Researcher: The target is beta-barrel assembly machine subunit BamE, from an unclassified Janthinobacterium: MQIKLVPTLIIATLLAGCSGAPSESEVRDALSREMTLQTPSFLQVDIPGVVAKIKVLGCSKADTSGYLCDIQGVEGQVSGMRFIKTDKGWSVARK

The starting nanobody, numbered sequentially along its chain, is: QVQLVESGGSLVQPGGSLRLSCAASGRTDDIDSMGWFRQAPGKEREFVAAIILLFLYKNYADSAKGRFTLSRDNTKNTVYLQMNSLKPDDTAVYYCAAADPKTTNPNAMKGDYWGQGTQVTVSS

Backbone model:
């Protein structure tokens, strides 16, 4: 009986390059977690609202590890942030 | 350790403007936010404005909204407070503060690091 091997998907990770970068939603999740960690308690910040307005302009592979992404803040400023994949998902690297 | 040095405090007339600077030096990589507090004679120290550095997100006390503007020079680890339309009630010593959220201090009104302060006097 049975021949149906489930081949298969093991090779999908060979599509490195841009397919290895975090998606926009993964970047936003990482930013939300990082902003939560960095916000002093006396500031009552609507973190989901702030993160929803941030734009992810693109990511490229970093020299050290992970991906360097250009993030446009709510006032239009652009800065580079590095993202690394951990066992708990993508996180902002603290350098 | 982090050292914070304020400058720019002065005597000005009502309606005038001042720009305060706070330069951070030392192990600044651990600092996630910077801000300004003030203390007038006989009053408790009160929050004025703060910025979450990674996101450049700014928050202001009600008394500062519309008149004061925070900004940051990302090349100098320096935060500025532009104060416009100054009133006699703004007379105080202005303190720069910086916070590392990894500390266990739940009362963020006190901050983790403090400068020595700069005097702002708005004369009648």
């Amino acid at each position: 009986m049975q021949i149906k091997l489930v081949p298969t998907l093991i090779i999908a990770t060979l599509l490195a390059g841009c397919s290895g970068a975090p998606s926009e939603s993964e970047v936003r999740d990482a930013l939300s977690r990082e902003m939560t960690l960095q916000t002093p308690s006396f500031l009552q910040v609507d973190i989901p609202g702030v993160v929803a307005k941030i734009k992810v302009l693109g990511c490229s592979k970093a020299d050290t590890s992970g991906y360097l992404c250009d993030i446009q803040g709510v006032e239009g400023q652009v800065s580079g942030m590095r993202f690394i994949k951990t066992d708990k998902g993508w996180s902002v690297a603290r350098k | 350790q982090v050292q914070l040095v304020e400058s720019g405090g002065s005597l000005v007339q009502p309606g005038g403007s001042l720009r305060l600077s706070c330069a951070a030096s030392g192990r600044t990589d651990d600092i996630d936010s910077m801000g300004w507090f003030r203390q007038a004679p006989g009053k408790e120290r009160e929050f004025v404005a703060a910025i979450i550095l990674l996101f450049l997100y700014k928050n202001y006390a009600d008394s500062a909204k519309g008149r004061f503007t925070l900004s940051r020079d990302n090349t100098k680890n320096t935060v500025y407070l532009q104060m416009n339309s100054l009133k006699p009630d703004d007379t105080a010593v202005y303190y720069c503060a910086a916070a590392d959220p990894k500390t266990t201090n739940p009362n963020a009104m006190k901050g983790d690091y403090w400068g020595q302060g700069t005097q702002v006097t708005v004369s009648s």

Modeller: All structures and binding outcomes here are computational predictions, not measurements.

Researcher: In the binder, Leu53 has no steady contact, while Phe55 rests against target Leu31, Glu34 and Met35. If we mutate leucine 53 to valine and phenylalanine 55 to leucine, do we lose affinity?

Modeller: No, we gain predicted affinity, so this becomes the template for further mutations. Val53 grazes target Gln38, Leu55 shifts to target Ile54 and Met81, and the backbone of binder Leu54 hydrogen-bonds to Gln38. The smaller side chains may let the loop settle better.

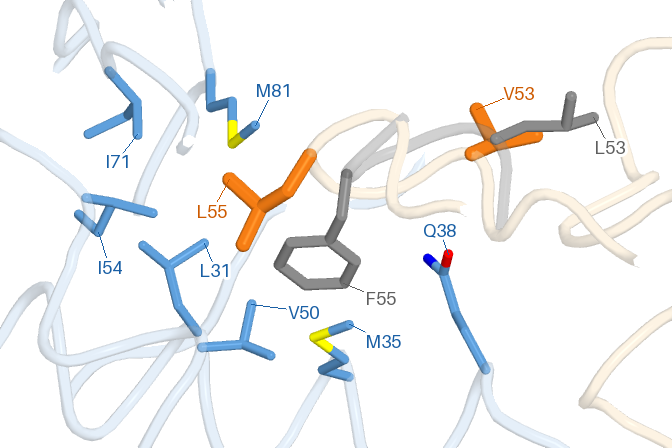
Leucine 53 to valine and phenylalanine 55 to leucine (old gray, new orange) near target Gln38, Ile54 and Met81 (blue). Each close-up shows one of several predicted models, with close polar atoms joined by dashes; a bond that most other predictions lack is treated as absent in the text.

Researcher: Binder Gly111 has no steady contact. Does glycine 111 to proline, with leucine 55 to phenylalanine, strengthen the hold?

Modeller: No, predicted binding gets much weaker. Phe55 returns to target Leu31 and Met35, and Pro111 meets target Phe42. Binder Leu54 loses its backbone hydrogen bond, which may contribute.

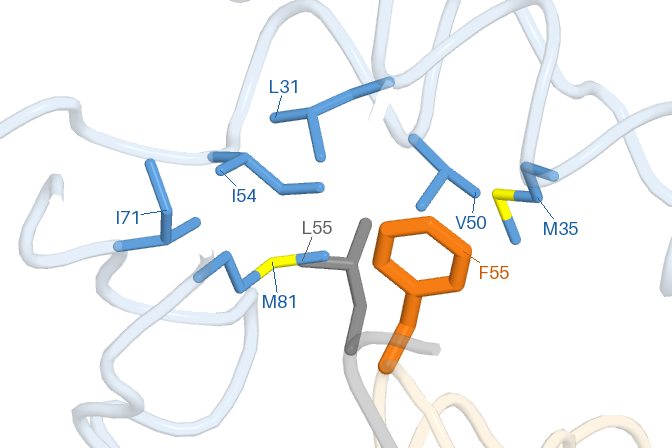
Leucine 55 to phenylalanine near target Leu31, Met35 and Met81.

Researcher: Binder Asn59 lies against target Leu43, and binder Ala108 grazes target Phe42. What's the outcome of asparagine 59 to histidine with alanine 108 to glycine?

Modeller: A predicted improvement, and both are kept. His59 hydrogen-bonds to the target's Leu43 backbone and covers Leu43 and Val45, while Gly108 has no steady partner. A ring offering both packing and a polar bond is the likelier contributor.

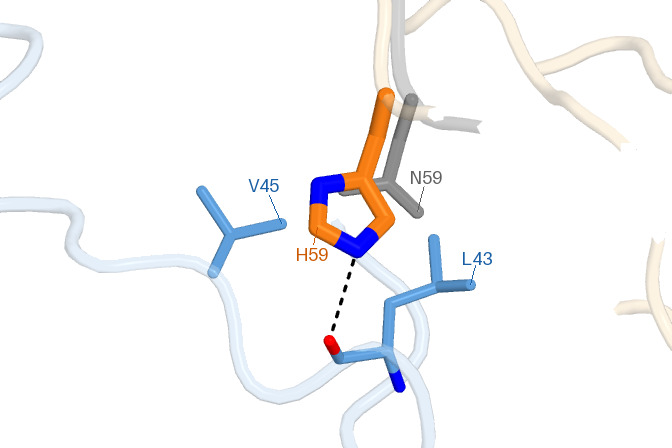
Asparagine 59 to histidine beside target Leu43 and Val45.

Researcher: Binder Met109 and Lys110 touch target Pro40 and Phe42, respectively. Say we engineer methionine 109 to arginine and lysine 110 to arginine. Gain, loss, or no real change?

Modeller: A predicted loss. Neither arginine holds a contact, perhaps because their bulky charged ends suit this nonpolar loop poorly.

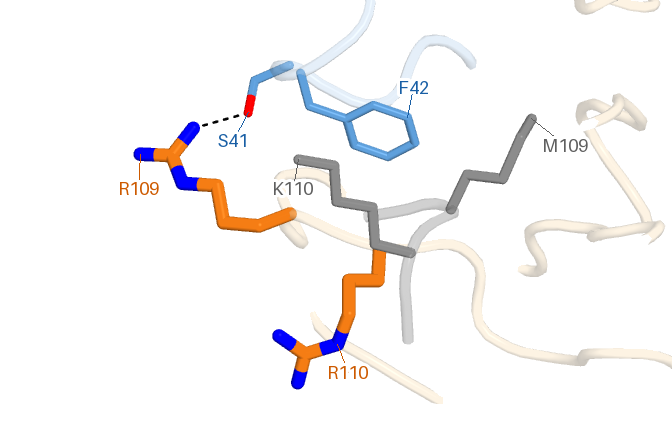
Methionine 109 to arginine and lysine 110 to arginine near target Ser41 and Phe42, with the old binder overlaid on the new pose.

Researcher: Binder Leu55 now touches target Leu31, Ile54 and Met81, and binder Thr103 has no partner. Do leucine 55 to phenylalanine and threonine 103 to glycine cost affinity?

Modeller: Yes, predicted affinity falls sharply. Phe55 trades target Met81 for Met35, and binder Ile52 and Leu54 each lose hydrophobic packing. The ring may crowd its neighbors in this template.

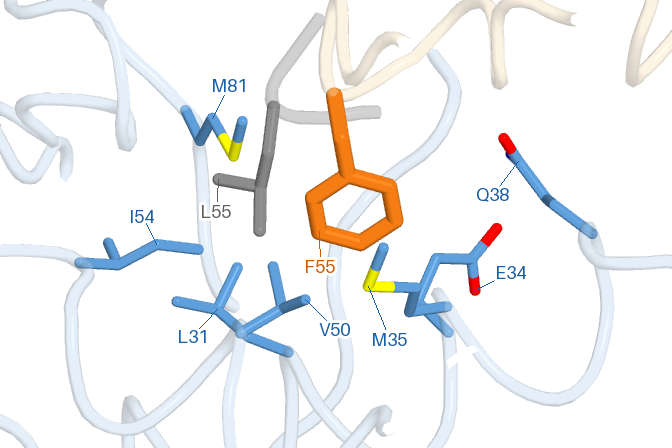
Leucine 55 to phenylalanine among target Leu31, Met35 and Ile54.

Researcher: Binder Asp32 touches target Gln38 and salt-bridges target Arg94. Binder Leu56 meets target Gln77, and binder Asn105 has no partner. Do aspartate 32 to alanine, leucine 55 to phenylalanine, leucine 56 to serine and asparagine 105 to glycine strengthen binding?

Modeller: Yes, predicted binding strengthens, and all four enter the template. Ala32 keeps Gln38 without the salt bridge, Ser56 keeps Gln77, and Phe55 lies on target Leu31, Glu34 and Met35. A smaller neighbor might accommodate the ring, but the contacts don't explain the gain.

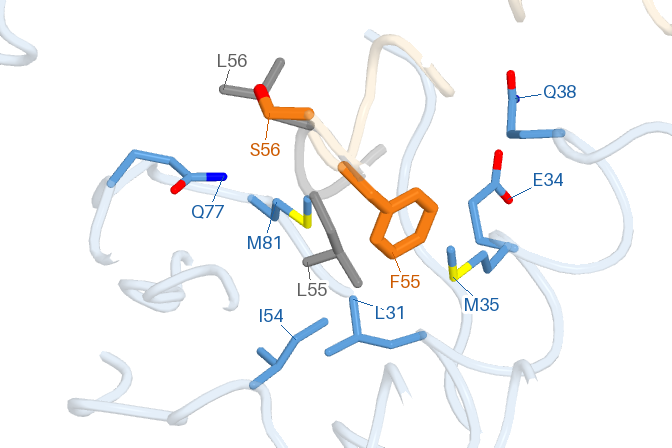
Leucine 55 to phenylalanine and leucine 56 to serine near target Leu31, Met35 and Gln77.

Researcher: Binder Thr103 and Gly111 still lack partners. What comes of threonine 103 to glycine with glycine 111 to proline?

Modeller: No meaningful predicted shift, so the template stays. Pro111 picks up target Phe42 as binder Phe47 lets it go, possibly an even trade.

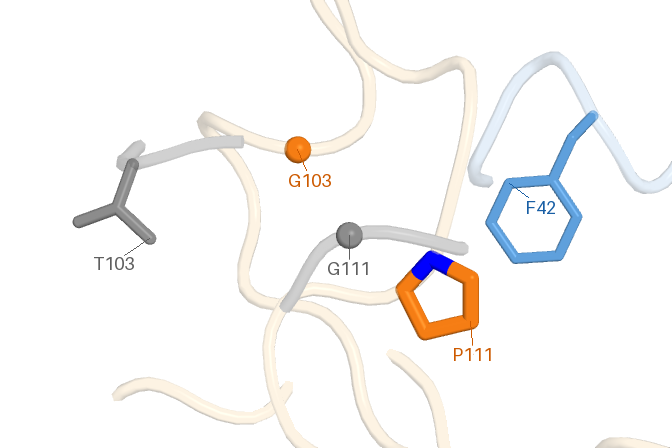
Threonine 103 to glycine and glycine 111 to proline with target Phe42, the old binder overlaid on the new pose.

Researcher: Binder Ile52 touches target Gln38 and Thr39, and binder His59 holds target Leu43 and Val45. Say we make isoleucine 52 to lysine and histidine 59 to asparagine. Gain, loss, or neither?

Modeller: A large predicted loss, with no reliable placement of the binder. Putting charge into a packed site while removing the histidine ring may be responsible.

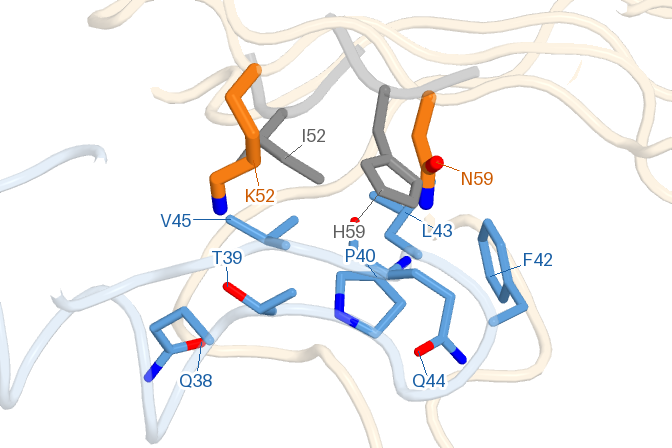
Isoleucine 52 to lysine and histidine 59 to asparagine near target Thr39, Leu43 and Val45.

Researcher: Binder Phe55 sits on the target's helix around Met35, and binder Ser56 on target Gln77. With phenylalanine 55 to methionine and serine 56 to proline, do we lose affinity?

Modeller: Yes, modelled affinity falls. Met55 touches target Met35 and Ile54, and the Pro56 backbone hydrogen-bonds to Gln77. That bond may not repay the lost packing on target Leu31 and Glu34.

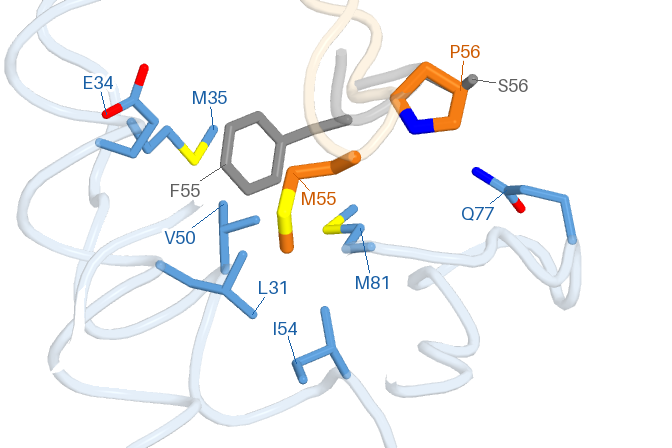
Phenylalanine 55 to methionine and serine 56 to proline near target Met35, Ile54 and Gln77.

Researcher: Binder Lys102 has no partner, while binder Asn107 grazes target Ser41 and binder Lys110 leans on target Phe42. Do serine 56 to glycine, lysine 102 to aspartate, asparagine 107 to lysine and lysine 110 to arginine tighten the hold?

Modeller: No, computed binding gets weaker. Gly56 loses target Gln77, Arg110 only brushes Phe42, and the other two lack steady contacts. Thinner packing is a plausible cause.

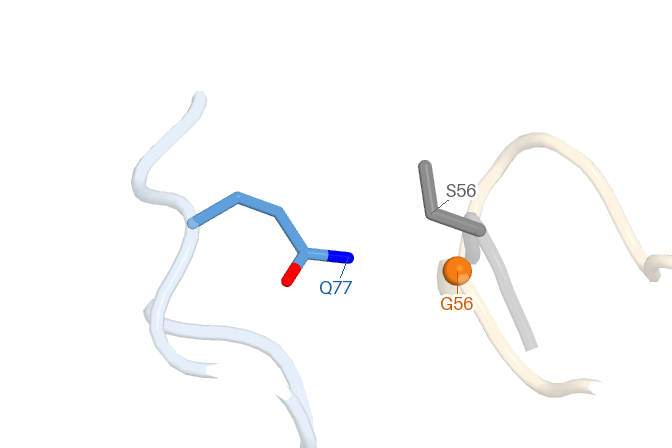
Serine 56 to glycine beside target Gln77.

Researcher: Binder Lys58 salt-bridges target Glu75, and binder Phe55 still covers the helix. What's the outcome of phenylalanine 55 to glutamine with lysine 58 to leucine?

Modeller: A steep predicted reduction, leaving the pose uncertain. Losing a hydrophobic anchor and a charge pair probably hurts, though their shares can't be separated.

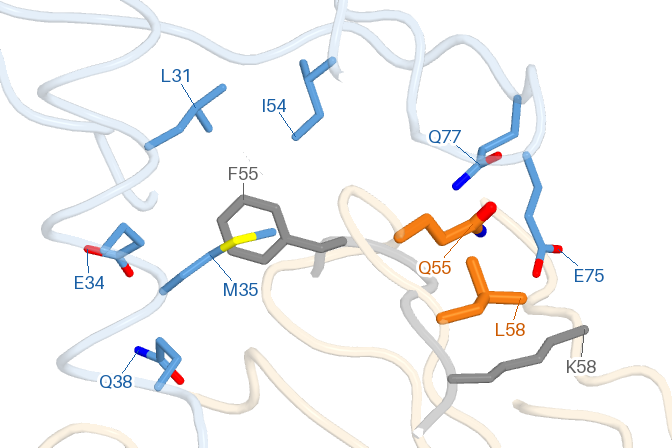
Phenylalanine 55 to glutamine and lysine 58 to leucine near target Leu31, Met35 and Glu75.

Researcher: Binder Leu54 touches target Glu34 and Met81, and binder Tyr57 spans target Met35, Val45 and Val50. Say we introduce leucine 54 to serine and tyrosine 57 to arginine. Gain, loss, or no change?

Modeller: A heavy predicted loss, again without a trustworthy pose. Polar and charged replacements probably suit this largely hydrophobic surface poorly.

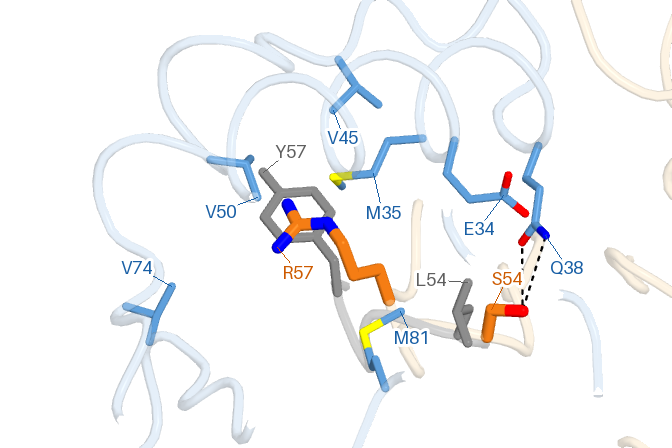
Leucine 54 to serine and tyrosine 57 to arginine near target Met35, Val50 and Met81.

Researcher: Binder Ser33 just brushes target Gln38 and Pro40, and binder Ser56 rests on target Gln77. If we make serine 33 to isoleucine and serine 56 to asparagine, do we lose affinity?

Modeller: No, predicted affinity rises, and this becomes the template. Ile33 settles against Pro40, and Asn56 hydrogen-bonds to Gln77. Either match could help: a hydrocarbon against the proline ring, or an amide against an amide.

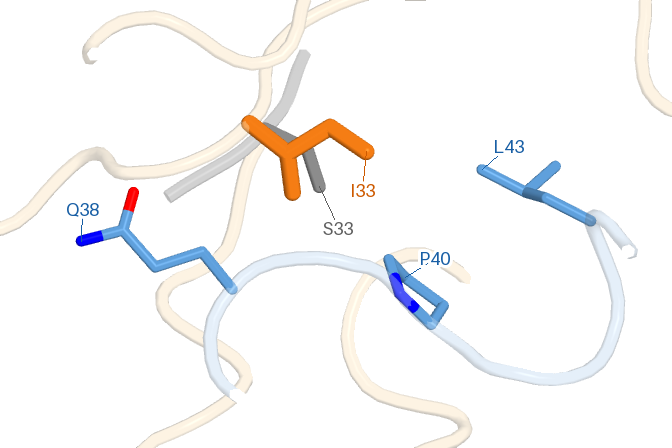
Serine 33 to isoleucine near target Gln38, Pro40 and Leu43.

Researcher: On this template, do threonine 103 to glycine and glycine 111 to proline, both at sites without steady contacts, strengthen binding?

Modeller: No, predicted binding is far weaker this round. Neither finds a partner, and despite new backbone hydrogen bonds nearby, binder Ala32 and Leu54 lose target Gln38, and binder Lys110 loses target Phe42. Altered backbone flexibility may shift the fit, so a pair tolerated on one template can hurt another.

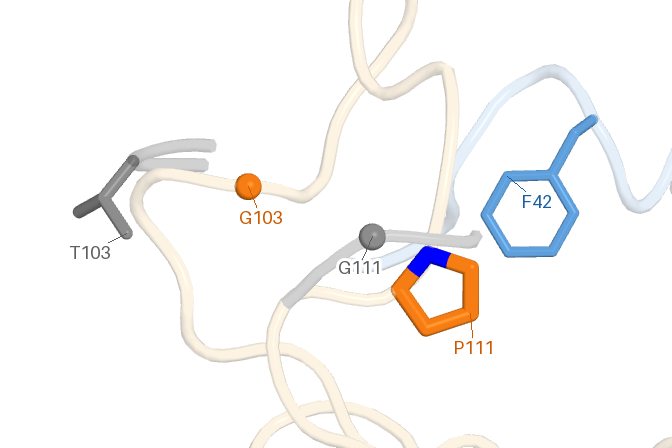
Threonine 103 to glycine and glycine 111 to proline with target Phe42, the old binder superimposed on the new pose.

Researcher: Binder Leu54 now also touches target Gln38, binder Tyr57 and Lys58 keep their partners, and binder Pro101 meets target Gln38 and Pro40. What follows from leucine 54 to glutamine, tyrosine 57 to valine, lysine 58 to asparagine and proline 101 to threonine?

Modeller: A large predicted reduction. Gln54 hydrogen-bonds to Gln38, but Val57 reaches only target Val50, Asn58 loses the salt bridge, and Thr101 disengages. New polar bonds apparently cannot cover those losses.

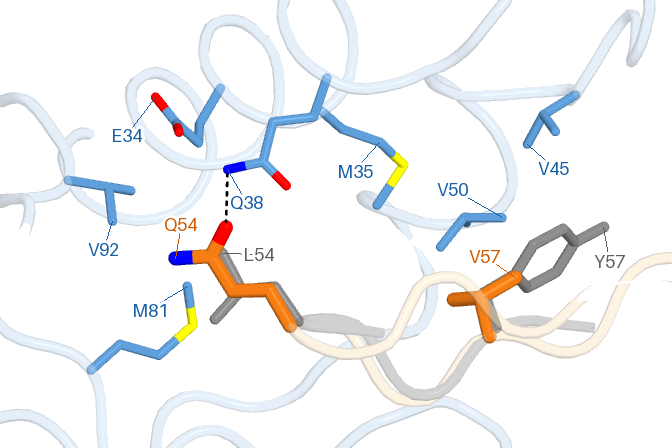
Leucine 54 to glutamine and tyrosine 57 to valine near target Gln38, Val50 and Met81.

Researcher: Binder Lys102 now salt-bridges target Glu34 and lies along target Leu37 and Gln38, while binder Thr103 remains free. Say we make lysine 102 to aspartate and threonine 103 to glycine. Gain, loss, or neither?

Modeller: A predicted loss. Neither new residue holds a contact. Aspartate is shorter and probably repelled by Glu34, though the glycine may also matter.

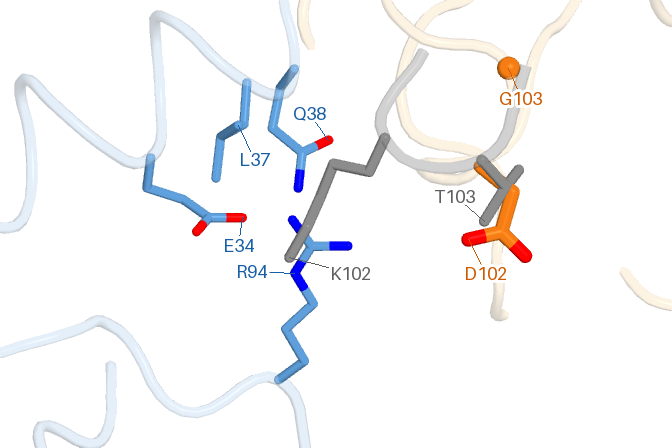
Lysine 102 to aspartate and threonine 103 to glycine near target Glu34, Leu37 and Gln38.

Researcher: Binder Leu54 touches target Glu34, Gln38 and Met81, and binder Asn56 bonds to target Gln77. Do leucine 54 to threonine and asparagine 56 to histidine cost affinity?

Modeller: No, predicted affinity is roughly kept, and the template stays. Thr54 hydrogen-bonds to Gln38, while His56 rests on Gln77 and hydrogen-bonds to target Ser79. These bonds may offset the leucine's lost packing.

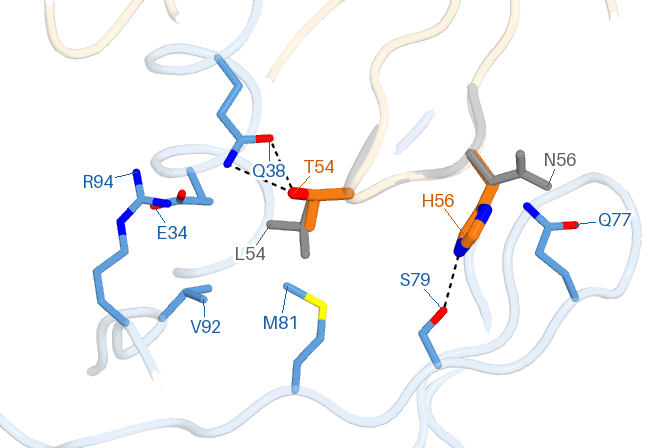
Leucine 54 to threonine and asparagine 56 to histidine near target Gln38, Gln77 and Ser79.

Researcher: Beside that same Leu54, binder Phe55 contacts target Leu31, Glu34, Met35 and Ile54. Do leucine 54 to valine and phenylalanine 55 to tyrosine strengthen the hold?

Modeller: No, modelled binding gets much weaker. Val54 keeps only target Met81, and Tyr55 only Met35, which binder Tyr57 loses. Valine's shorter reach and tyrosine's hydroxyl may disturb a close hydrophobic fit.

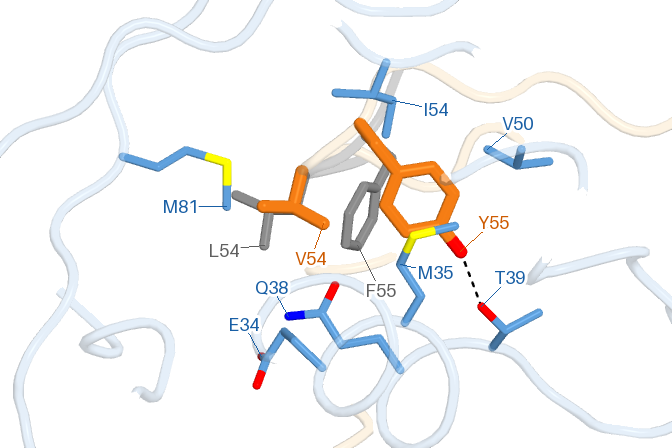
Leucine 54 to valine and phenylalanine 55 to tyrosine near target Met35, Ile54 and Met81.

Researcher: Binder Tyr57 covers target Met35, Val45 and Val50, and binder Asn107 grazes target Phe42. What's the outcome of tyrosine 57 to asparagine with asparagine 107 to glutamate?

Modeller: A large predicted reduction. Asn57 retains only Val50, Glu107 skims target Pro40 and Phe42, and binder His59 loses its hydrogen bond. The missing aromatic ring is the likelier cause.

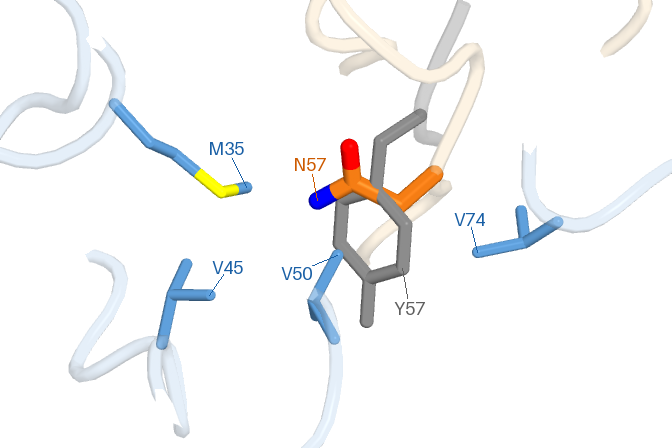
Tyrosine 57 to asparagine near target Met35, Val45 and Val50.

Researcher: Which design comes out best overall?

Modeller: The template from round 13: QVQLVESGGSLVQPGGSLRLSCAASGRTDDIAIMGWFRQAPGKEREFVAAIIVLFNYKHYADSAKGRFTLSRDNTKNTVYLQMNSLKPDDTAVYYCAAADPKTTGPNGMKGDYWGQGTQVTVSS

It carries Ala32, Ile33, Val53, Asn56, His59, Gly105 and Gly108, with Phe55 restored. It is predicted to bind far better than the start, with a confidently modelled interface.

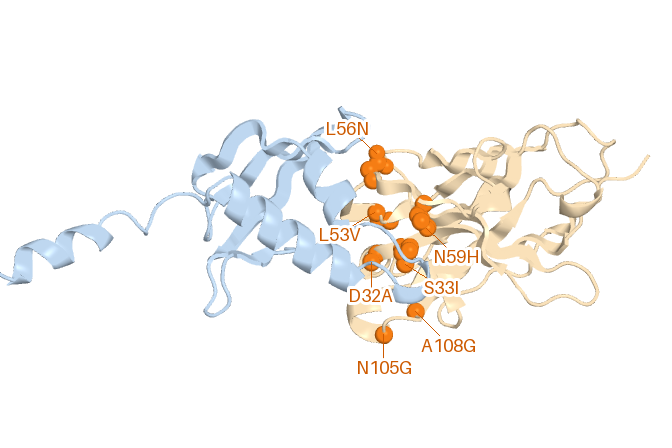
The final complex, with the target pale blue, the binder pale orange and side chains that differ from the start as orange spheres.

Researcher: What does this target want from a binder?

Modeller: The predictions favor a hydrophobic center in CDR2, the second binding loop, with binder Leu54, Phe55 and Tyr57 covering target Leu31, Met35, Val45, Val50, Ile54 and Met81. Position 57 appears to need a large ring. Position 55 takes leucine or phenylalanine depending on context, and threonine is tolerated at 54 alongside His56.

Around that center, they favor a hydrogen-bonding side chain at binder 56 for target Gln77, histidine at 59 for the target's Leu43 backbone, and lysines at 58 and 102 for target Glu75 and Glu34. Binder Ile33, Ile52, Pro101 and Lys110 supply packing along the target's Gln38 to Phe42 stretch.

They disfavor stripping hydrophobic bulk from the center, charge at binder 52 or 57, aspartate at 102, and arginines at 109 and 110. Glycine at 103 and proline at 111 never accompany a predicted gain. Since these mutations come in groups, each preference is an inference.